# Nanobody mutations against a PqqD family protein

A helix-borne phenylalanine, set among hydrophobic side chains and flanked by glutamates, marks this site on a PqqD family protein from the Bacillus cereus group. The binder is a nanobody, numbered sequentially rather than by an antibody scheme. Nothing here has been made or assayed; all structures and binding effects are predictions.

Target sequence: METKYIKNKDVIFTKIESEAVLLDGKGGTYFGLDDVGTFIWNKIEEEMNFNQILEQMLNEYQIEPDSVKQVRVEVTNFIEELERKSLVHRVENND

Starting nanobody: QVQLQESGGGLVQPGGSLRLSCAASGTFSRFGPLGWYRQAPGKERELVASIGFLGRTKYAESVEGRFTISRDNVKNTLYLQMNSLKPEDTAMYYCRDGQSGSWGQGTQVTVSS

The predicted pose of the binder on its target:
Amino acid sequence: METKYIKNKDVIFTKIESEAVLLDGKGGTYFGLDDVGTFIWNKIEEEMNFNQILEQMLNEYQIEPDSVKQVRVEVTNFIEELERKSLVHRVENND
Amino acid sequence: QVQLQESGGGLVQPGGSLRLSCAASGTFSRFGPLGWYRQAPGKERELVASIGFLGRTKYAESVEGRFTISRDNVKNTLYLQMNSLKPEDTAMYYCRDGQSGSWGQGTQVTVSS
Repeated sequence: METKYIKNKDVIFTKIESEAVLLDGKGGTYFGLDDVGTFIWNKIEEEMNFNQILEQMLNEYQIEPDSVKQVRVEVTNFIEELERKSLVHRVENND
Repeated sequence: QVQLQESGGGLVQPGGSLRLSCAASGTFSRFGPLGWYRQAPGKERELVASIGFLGRTKYAESVEGRFTISRDNVKNTLYLQMNSLKPEDTAMYYCRDGQSGSWGQGTQVTVSS
């Protein structure tokens, strides 16, 4: 089973060049994204699961094998922060 | 909420150098832009330089080639190395964590002959 994260419906996404900002509709959250954060957010909008997102990142940024464990940790922490800010929610499938 | 503190400003002659530092009370954001902004009297605050998590940088045209932004993840500190300073670089310089939108209080840079 692969964990999937779905964006919450009230999140507003505004892209500025390669960067972006997320806002919730309640006005309580501002969450800025650099180019990598924006890339990850787009994959969440495409409803990719965590392992698919990580694979896309490793390919896109040509991440060295020695760095893969650290990148997994950083992506995990980032998505968990999005979840803590109510910008995404977790979906579990047992099909 | 992250709190940001700039340091390293001062008075310097044209052609001189300064290194600004920004210390965070917590960990800087992951995959959000970190940046230096400046505001001269009577002008709007402008982006000077930003750096992404994987090190992708952006610079204002007026400072490109003279300024270098960097970050130290061990010290949780953002830097701006400013070389070949000009009078038009005189401004209050602010650190920003672009993910949270937090600002520092600023450090003054004055370039005067």

That phenylalanine is the target's Phe78. Beside the helices lie a loop carrying Asp34 and strands carrying Glu19 and Tyr30 to Gly32. Both proteins begin with a Phe31. Each design is compared with the parent sequence, the best one so far.

## 1. Positions 33 and 98

Valine goes in place of Pro33 (CDR1), which rests on the target's Glu19, Leu33 and Asp34, and tyrosine in place of Gly98 (CDR3), which grazes its Tyr30 and Gly32. Predicted affinity is far lower. No reliable binding mode emerges, and either mutation could be responsible.

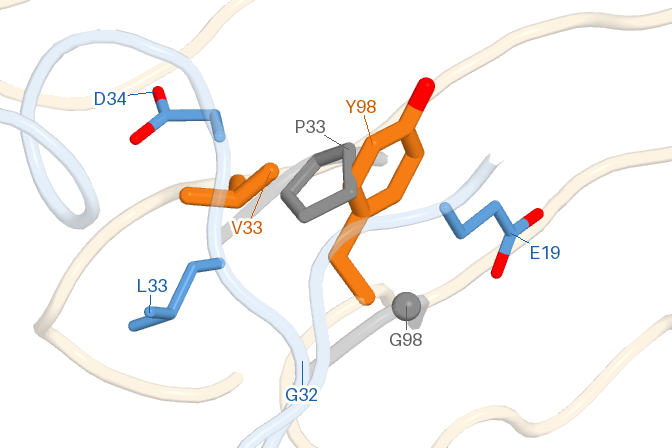
Valine at 33 and tyrosine at 98 near target Glu19, Gly32, Leu33 and Asp34, with old side chains gray, new ones orange and the target blue. The close-ups each come from a single predicted structure, whose polar contacts are dashed; only those that persist from model to model count as bonds in the text.

## 2. Positions 31 and 99

This design has leucine in place of the binder's Phe31 (CDR1) and proline in place of Gln99 (CDR3). The ring contacts target Val36, Gly37, Ile40, Glu74, Val75 and Phe78, and its backbone bonds to Asp34; the glutamine lies against target Phe31 and hydrogen-bonds to Gly32.

It scores far below the parent sequence. The binder shifts, leucine reaches only Glu74 and Phe78, and proline keeps the backbone bond to Gly32 but lacks the side-chain one. The two effects cannot be separated.

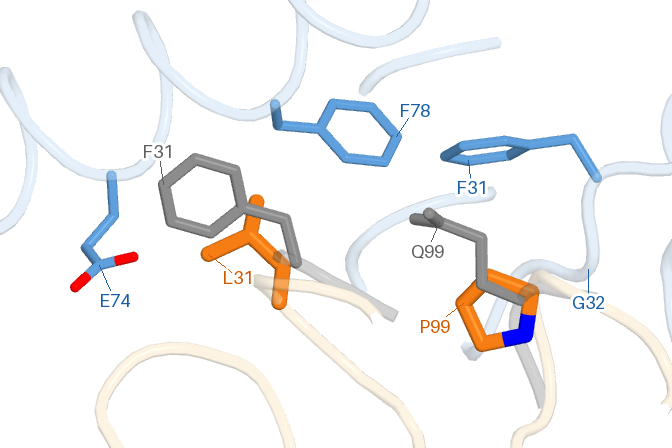
Leucine at 31 and proline at 99 near target Phe31, Gly32, Glu74 and Phe78, with the old binder overlaid on the new pose.

## 3. Positions 31 and 33

Isoleucine stands in place of the binder's helix-facing Phe31, and aspartate in place of Pro33, next to target Glu19 and Asp34. Predicted affinity is much lower, and the pose is uncertain. Repulsion between carboxylates is plausible, though isoleucine may contribute.

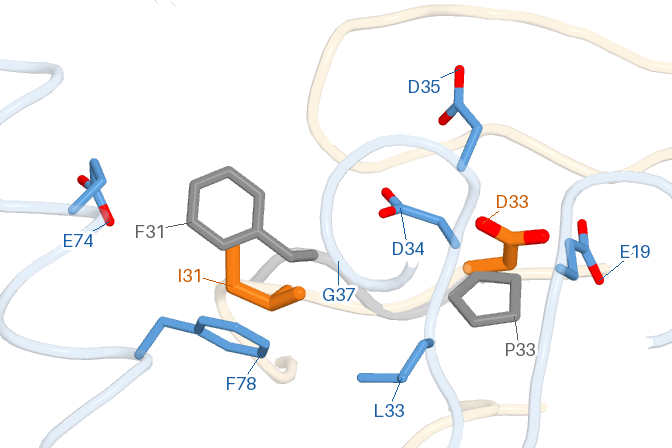
Isoleucine at 31 and aspartate at 33, overlaid on the earlier pose, near target Glu19, Asp34 and Phe78.

## 4. Positions 99 and 101

CDR3 takes isoleucine in place of both Gln99, the partner of target Gly32, and Gly101, which brushes target Tyr30. The design scores well below the parent sequence. Ile99 still meets target Phe31 but loses its bonds to Gly32, while Ile101 finds no lasting partner. Weaker pairing with the strand may explain the drop.

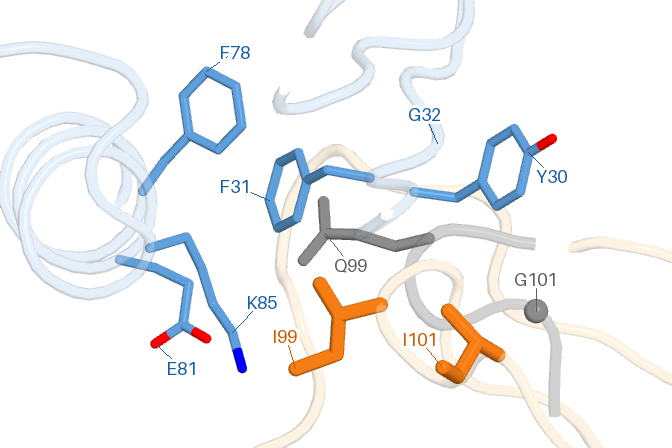
Isoleucines at 99 and 101 near target Tyr30, Phe31 and Gly32.

## 5. Position 31

Serine goes in place of the binder's Phe31, whose ring sits between the target's helices. Predicted affinity is higher, and this becomes the parent sequence.

Serine touches only target Phe78, but the binder settles differently: its Ser29 hydrogen-bonds to Glu81, its framework Tyr37 to Glu19, and its Phe53 packs against Val36. The small residue probably allows a better overall seating, with CDR2 covering the hydrophobic patch.

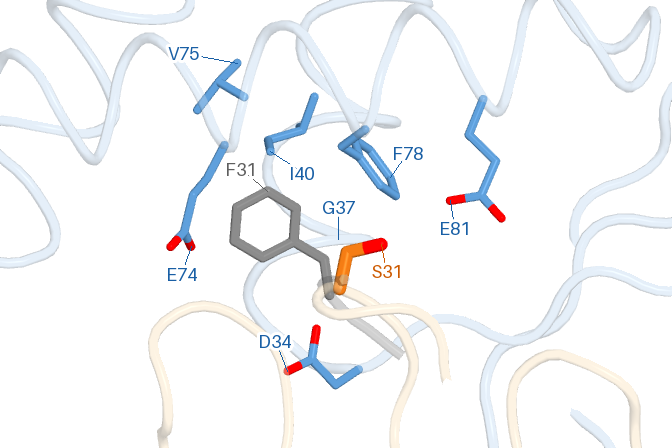
Serine at 31 near target Ile40, Glu74, Phe78 and Glu81.

## 6. Position 98

Here leucine is in place of Gly98, which skims target Glu19, Tyr30 and Gly32. The design scores below the parent sequence. Leucine adds no real contact, and CDR1 loses its hold on target Glu81, Phe78 and Leu33, suggesting an indirect cost.

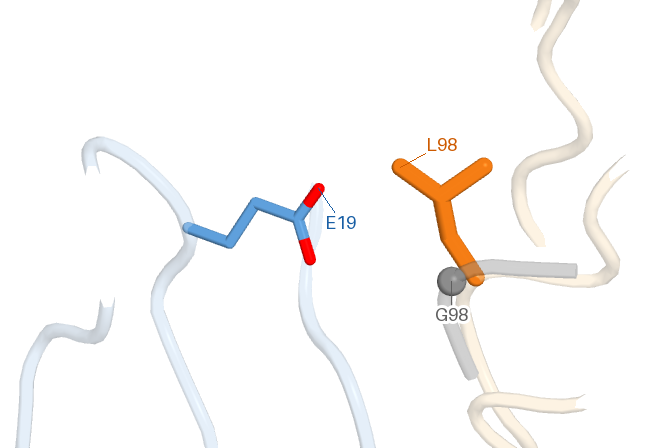
Leucine at 98 near target Glu19.

## 7. Position 96

Glycine is in place of Arg96 (CDR3), which forms a salt bridge with target Glu19 and a hydrogen bond with Tyr30. Predicted affinity is far lower, with no dependable pose. The arginine likely anchors the binder to the strands, and glycine may also loosen the loop.

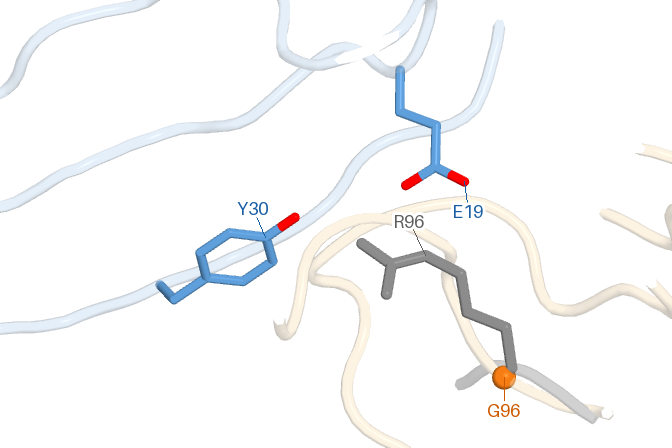
Glycine at 96, overlaid on the earlier pose, near target Glu19 and Tyr30.

## 8. Positions 53 and 98

This design puts methionine in place of Phe53 (CDR2), which covers target Val36, Ile40, Glu74 and Phe78, and leucine in place of the lightly touching Gly98. It scores above the parent sequence, and both mutations carry forward.

Methionine keeps those contacts and the backbone bond to Asp34, which it now also packs against. The binder's Leu54 gains target Met57 and Tyr61. Since Leu98 alone was unfavorable, the flexible methionine probably supplies the benefit by fitting the patch more closely.

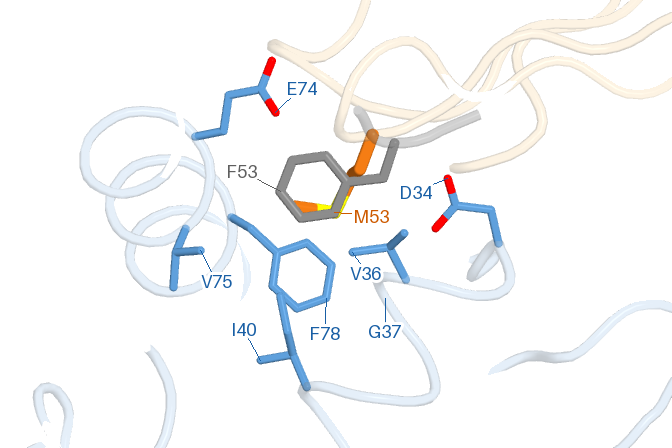
Methionine at 53 near target Asp34, Val36, Ile40, Glu74 and Phe78.

## 9. Position 99

Proline goes in place of Gln99, which now meets target Phe31 and pairs with Gly32 only through its backbone. Predicted affinity is about the same, and the parent sequence stays. Proline preserves both contacts, so the glutamine side chain seems to add little in this pose.

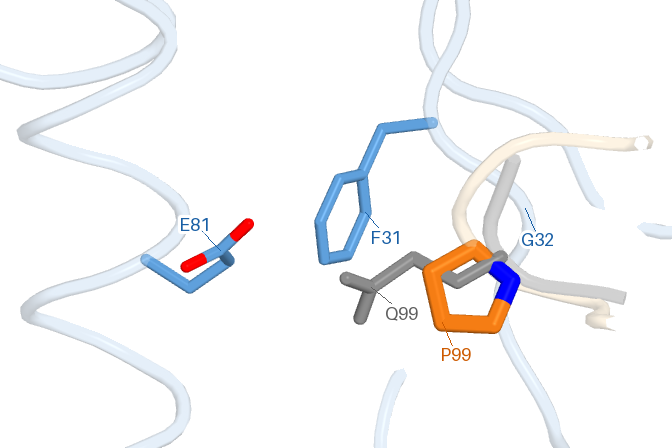
Proline at 99 near target Phe31, Gly32 and Glu81.

## 10. Positions 52 and 54

CDR2 receives phenylalanine in place of Gly52, which grazes target Asp34, and isoleucine in place of Leu54, which nestles against target Val36, Met57, Tyr61 and Val71. The result scores far below the parent sequence. The ring presses on Asp34, and isoleucine misses Met57. Crowding of the aspartate or poorer hydrophobic fit could each be the cause.

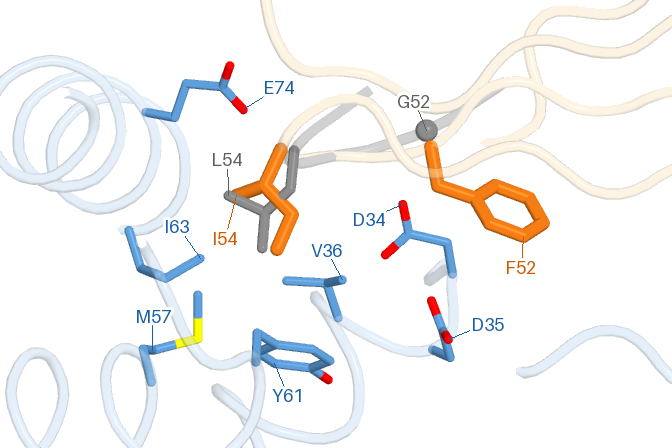
Phenylalanine at 52 and isoleucine at 54 near target Asp34, Val36, Met57 and Tyr61.

## 11. Position 101

Asparagine is in place of Gly101, at the fringe of target Tyr30. The design scores level with the parent sequence and is not kept. Asparagine leans on the tyrosine, but this peripheral contact apparently adds little.

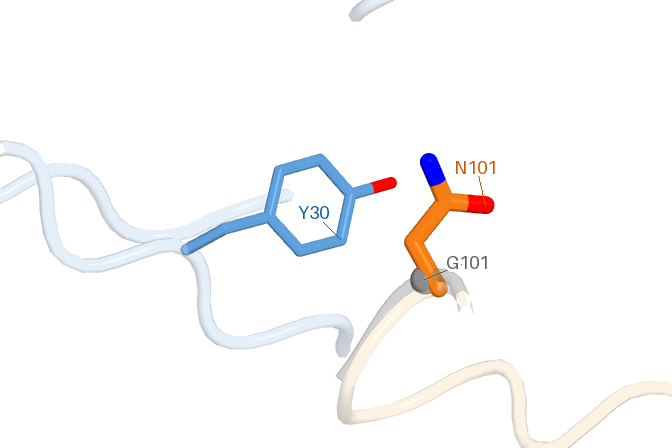
Asparagine at 101 near target Tyr30.

## 12. Positions 31 and 54

Isoleucine goes in place of Ser31, now against target Glu74, and tyrosine in place of Leu54, among target Val36, Met57, Tyr61 and Val71. Predicted affinity is much lower, and the binder has no convincing placement. Both side chains grow, so either may crowd the helices.

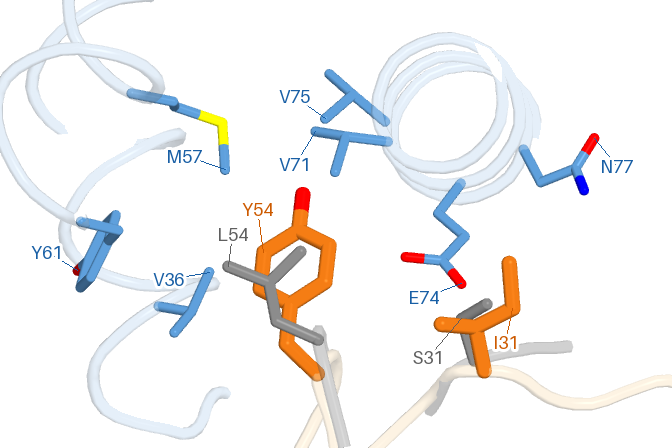
Isoleucine at 31 and tyrosine at 54 near target Val36, Met57, Tyr61 and Glu74.

## 13. Positions 98 and 99

This design has glycine in place of Leu98, which only brushes target Tyr30 and Gly32, and arginine in place of Gln99, which lies along target Phe31 and Gly32. Predicted affinity is higher, making it the new parent sequence.

Arginine keeps the strand contacts, adds a side-chain bond to the Gly32 backbone and forms a salt bridge with Glu81. The binder's Ser29 and Ser31 also bond to Glu81. A long cationic side chain seems suited to spanning strand and helix, although restoring glycine may share the credit.

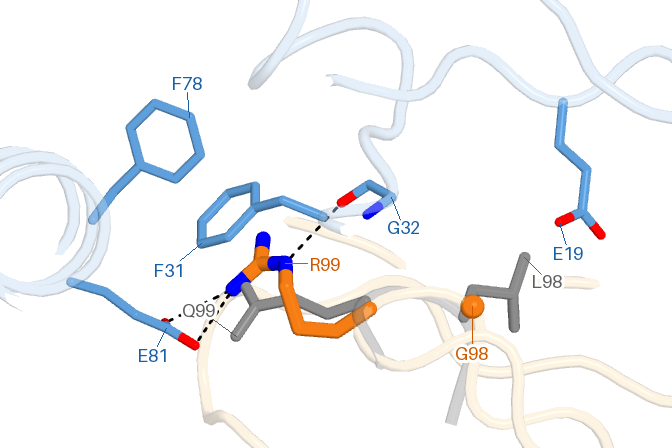
Glycine at 98 and arginine at 99 near target Phe31, Gly32 and Glu81.

## 14. Positions 53 and 99

Phenylalanine stands in place of Met53, on the target's hydrophobic patch, and proline in place of Arg99, the partner of target Glu81. The design scores far below the parent sequence. The ring reaches target Met57 and Val75, but the binder's Leu54 loses Val36 and Tyr61, and proline cannot form the salt bridge. Either change may matter.

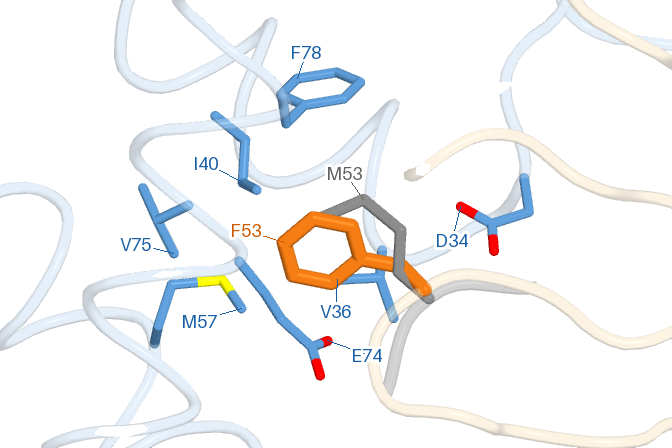
Phenylalanine at 53 near target Val36, Ile40, Met57 and Phe78.

## 15. Positions 96 and 99

Leucine goes in place of Arg96 and glutamine in place of Arg99, which pair with target Glu19 and Glu81 respectively. Predicted affinity is lower. Leucine makes no stable contact, while glutamine hydrogen-bonds to Glu81 and the binder's Lys58 picks up Glu19. These substitutes may partly offset the lost salt bridges.

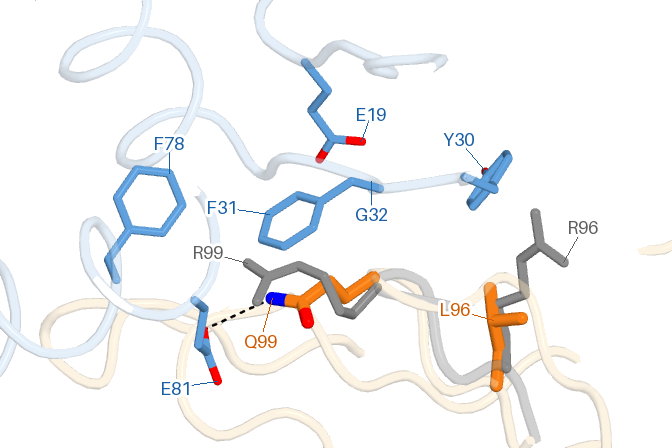
Leucine at 96 and glutamine at 99 near target Glu19, Tyr30 and Glu81.

## 16. Position 99

The sole mutation is proline in place of Arg99, which links target Gly32 and Glu81. This scores far below the parent sequence. Contact with target Phe31 and the backbone pairing survive, but the side-chain bond to Gly32 and the salt bridge vanish. Proline was neutral against glutamine in design 9, so the loss probably reflects what arginine adds.

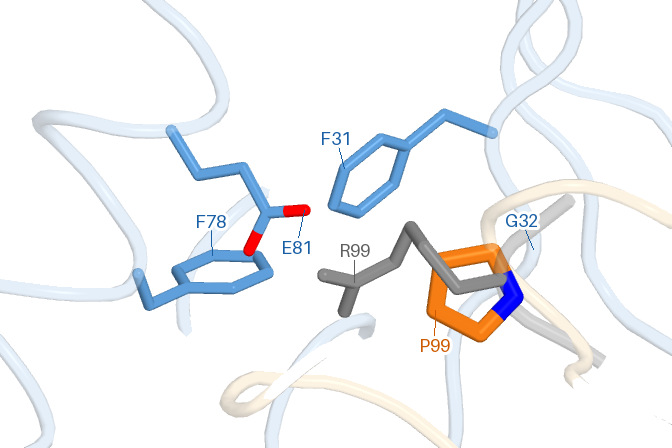
Proline at 99 near target Phe31, Gly32 and Glu81.

## 17. Position 98

Proline is in place of Gly98, which lightly touches target Tyr30 and Gly32. Predicted affinity is far lower. Proline gains no firm contact, and neighboring Arg99 loses its backbone pairing with Gly32. The rigid ring likely denies CDR3 the shape that pairing requires.

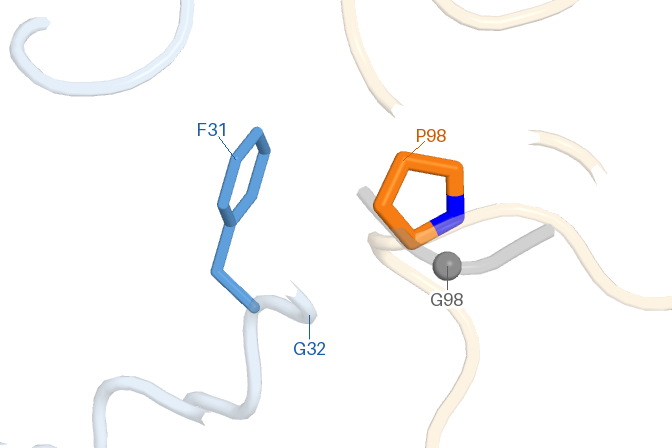
Proline at 98 near target Phe31 and Gly32, with the old binder overlaid on the new pose.

## What the target wants

Design 13 is the best overall, with a confidently modelled interface and a predicted affinity far higher than at the start. It has serine in place of Phe31, methionine in place of Phe53 and arginine in place of Gln99.

Final nanobody: QVQLQESGGGLVQPGGSLRLSCAASGTFSRSGPLGWYRQAPGKERELVASIGMLGRTKYAESVEGRFTISRDNVKNTLYLQMNSLKPEDTAMYYCRDGRSGSWGQGTQVTVSS

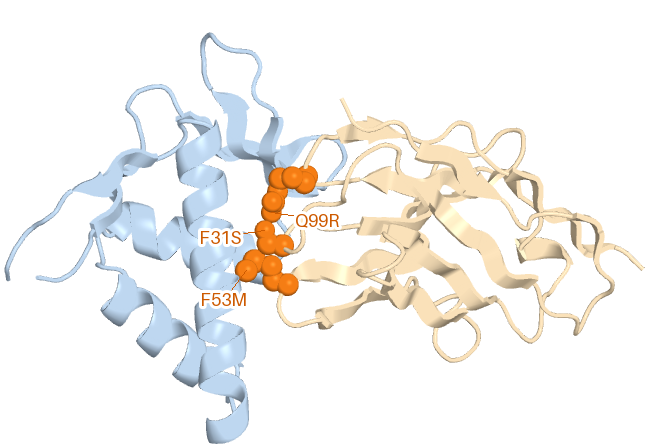
The final complex, with the target pale blue, the binder pale orange and side chains that differ from the start as orange spheres.

The predictions favor a hydrophobic CDR2 surrounded by polar and positive partners for the target's acids. The binder's Met53 covers Val36, Ile40 and Phe78, and its Leu54 meets Met57, Tyr61 and Val71. Arginines at 96, 99 and 56 pair with target Glu19, Glu81 and Asp35, though 56 was never varied. A small polar residue at binder position 31 joins Ser29 in bonding to Glu81, and glycine at 98 appears to leave CDR3 free to pair with target Gly32.

They disfavor removing Arg96 or Arg99 and putting leucine or proline at 98. Replacing Pro33, adding bulk at 52, swapping Leu54 and placing a branched hydrophobe at 31 also look risky, although these were tried only alongside other mutations.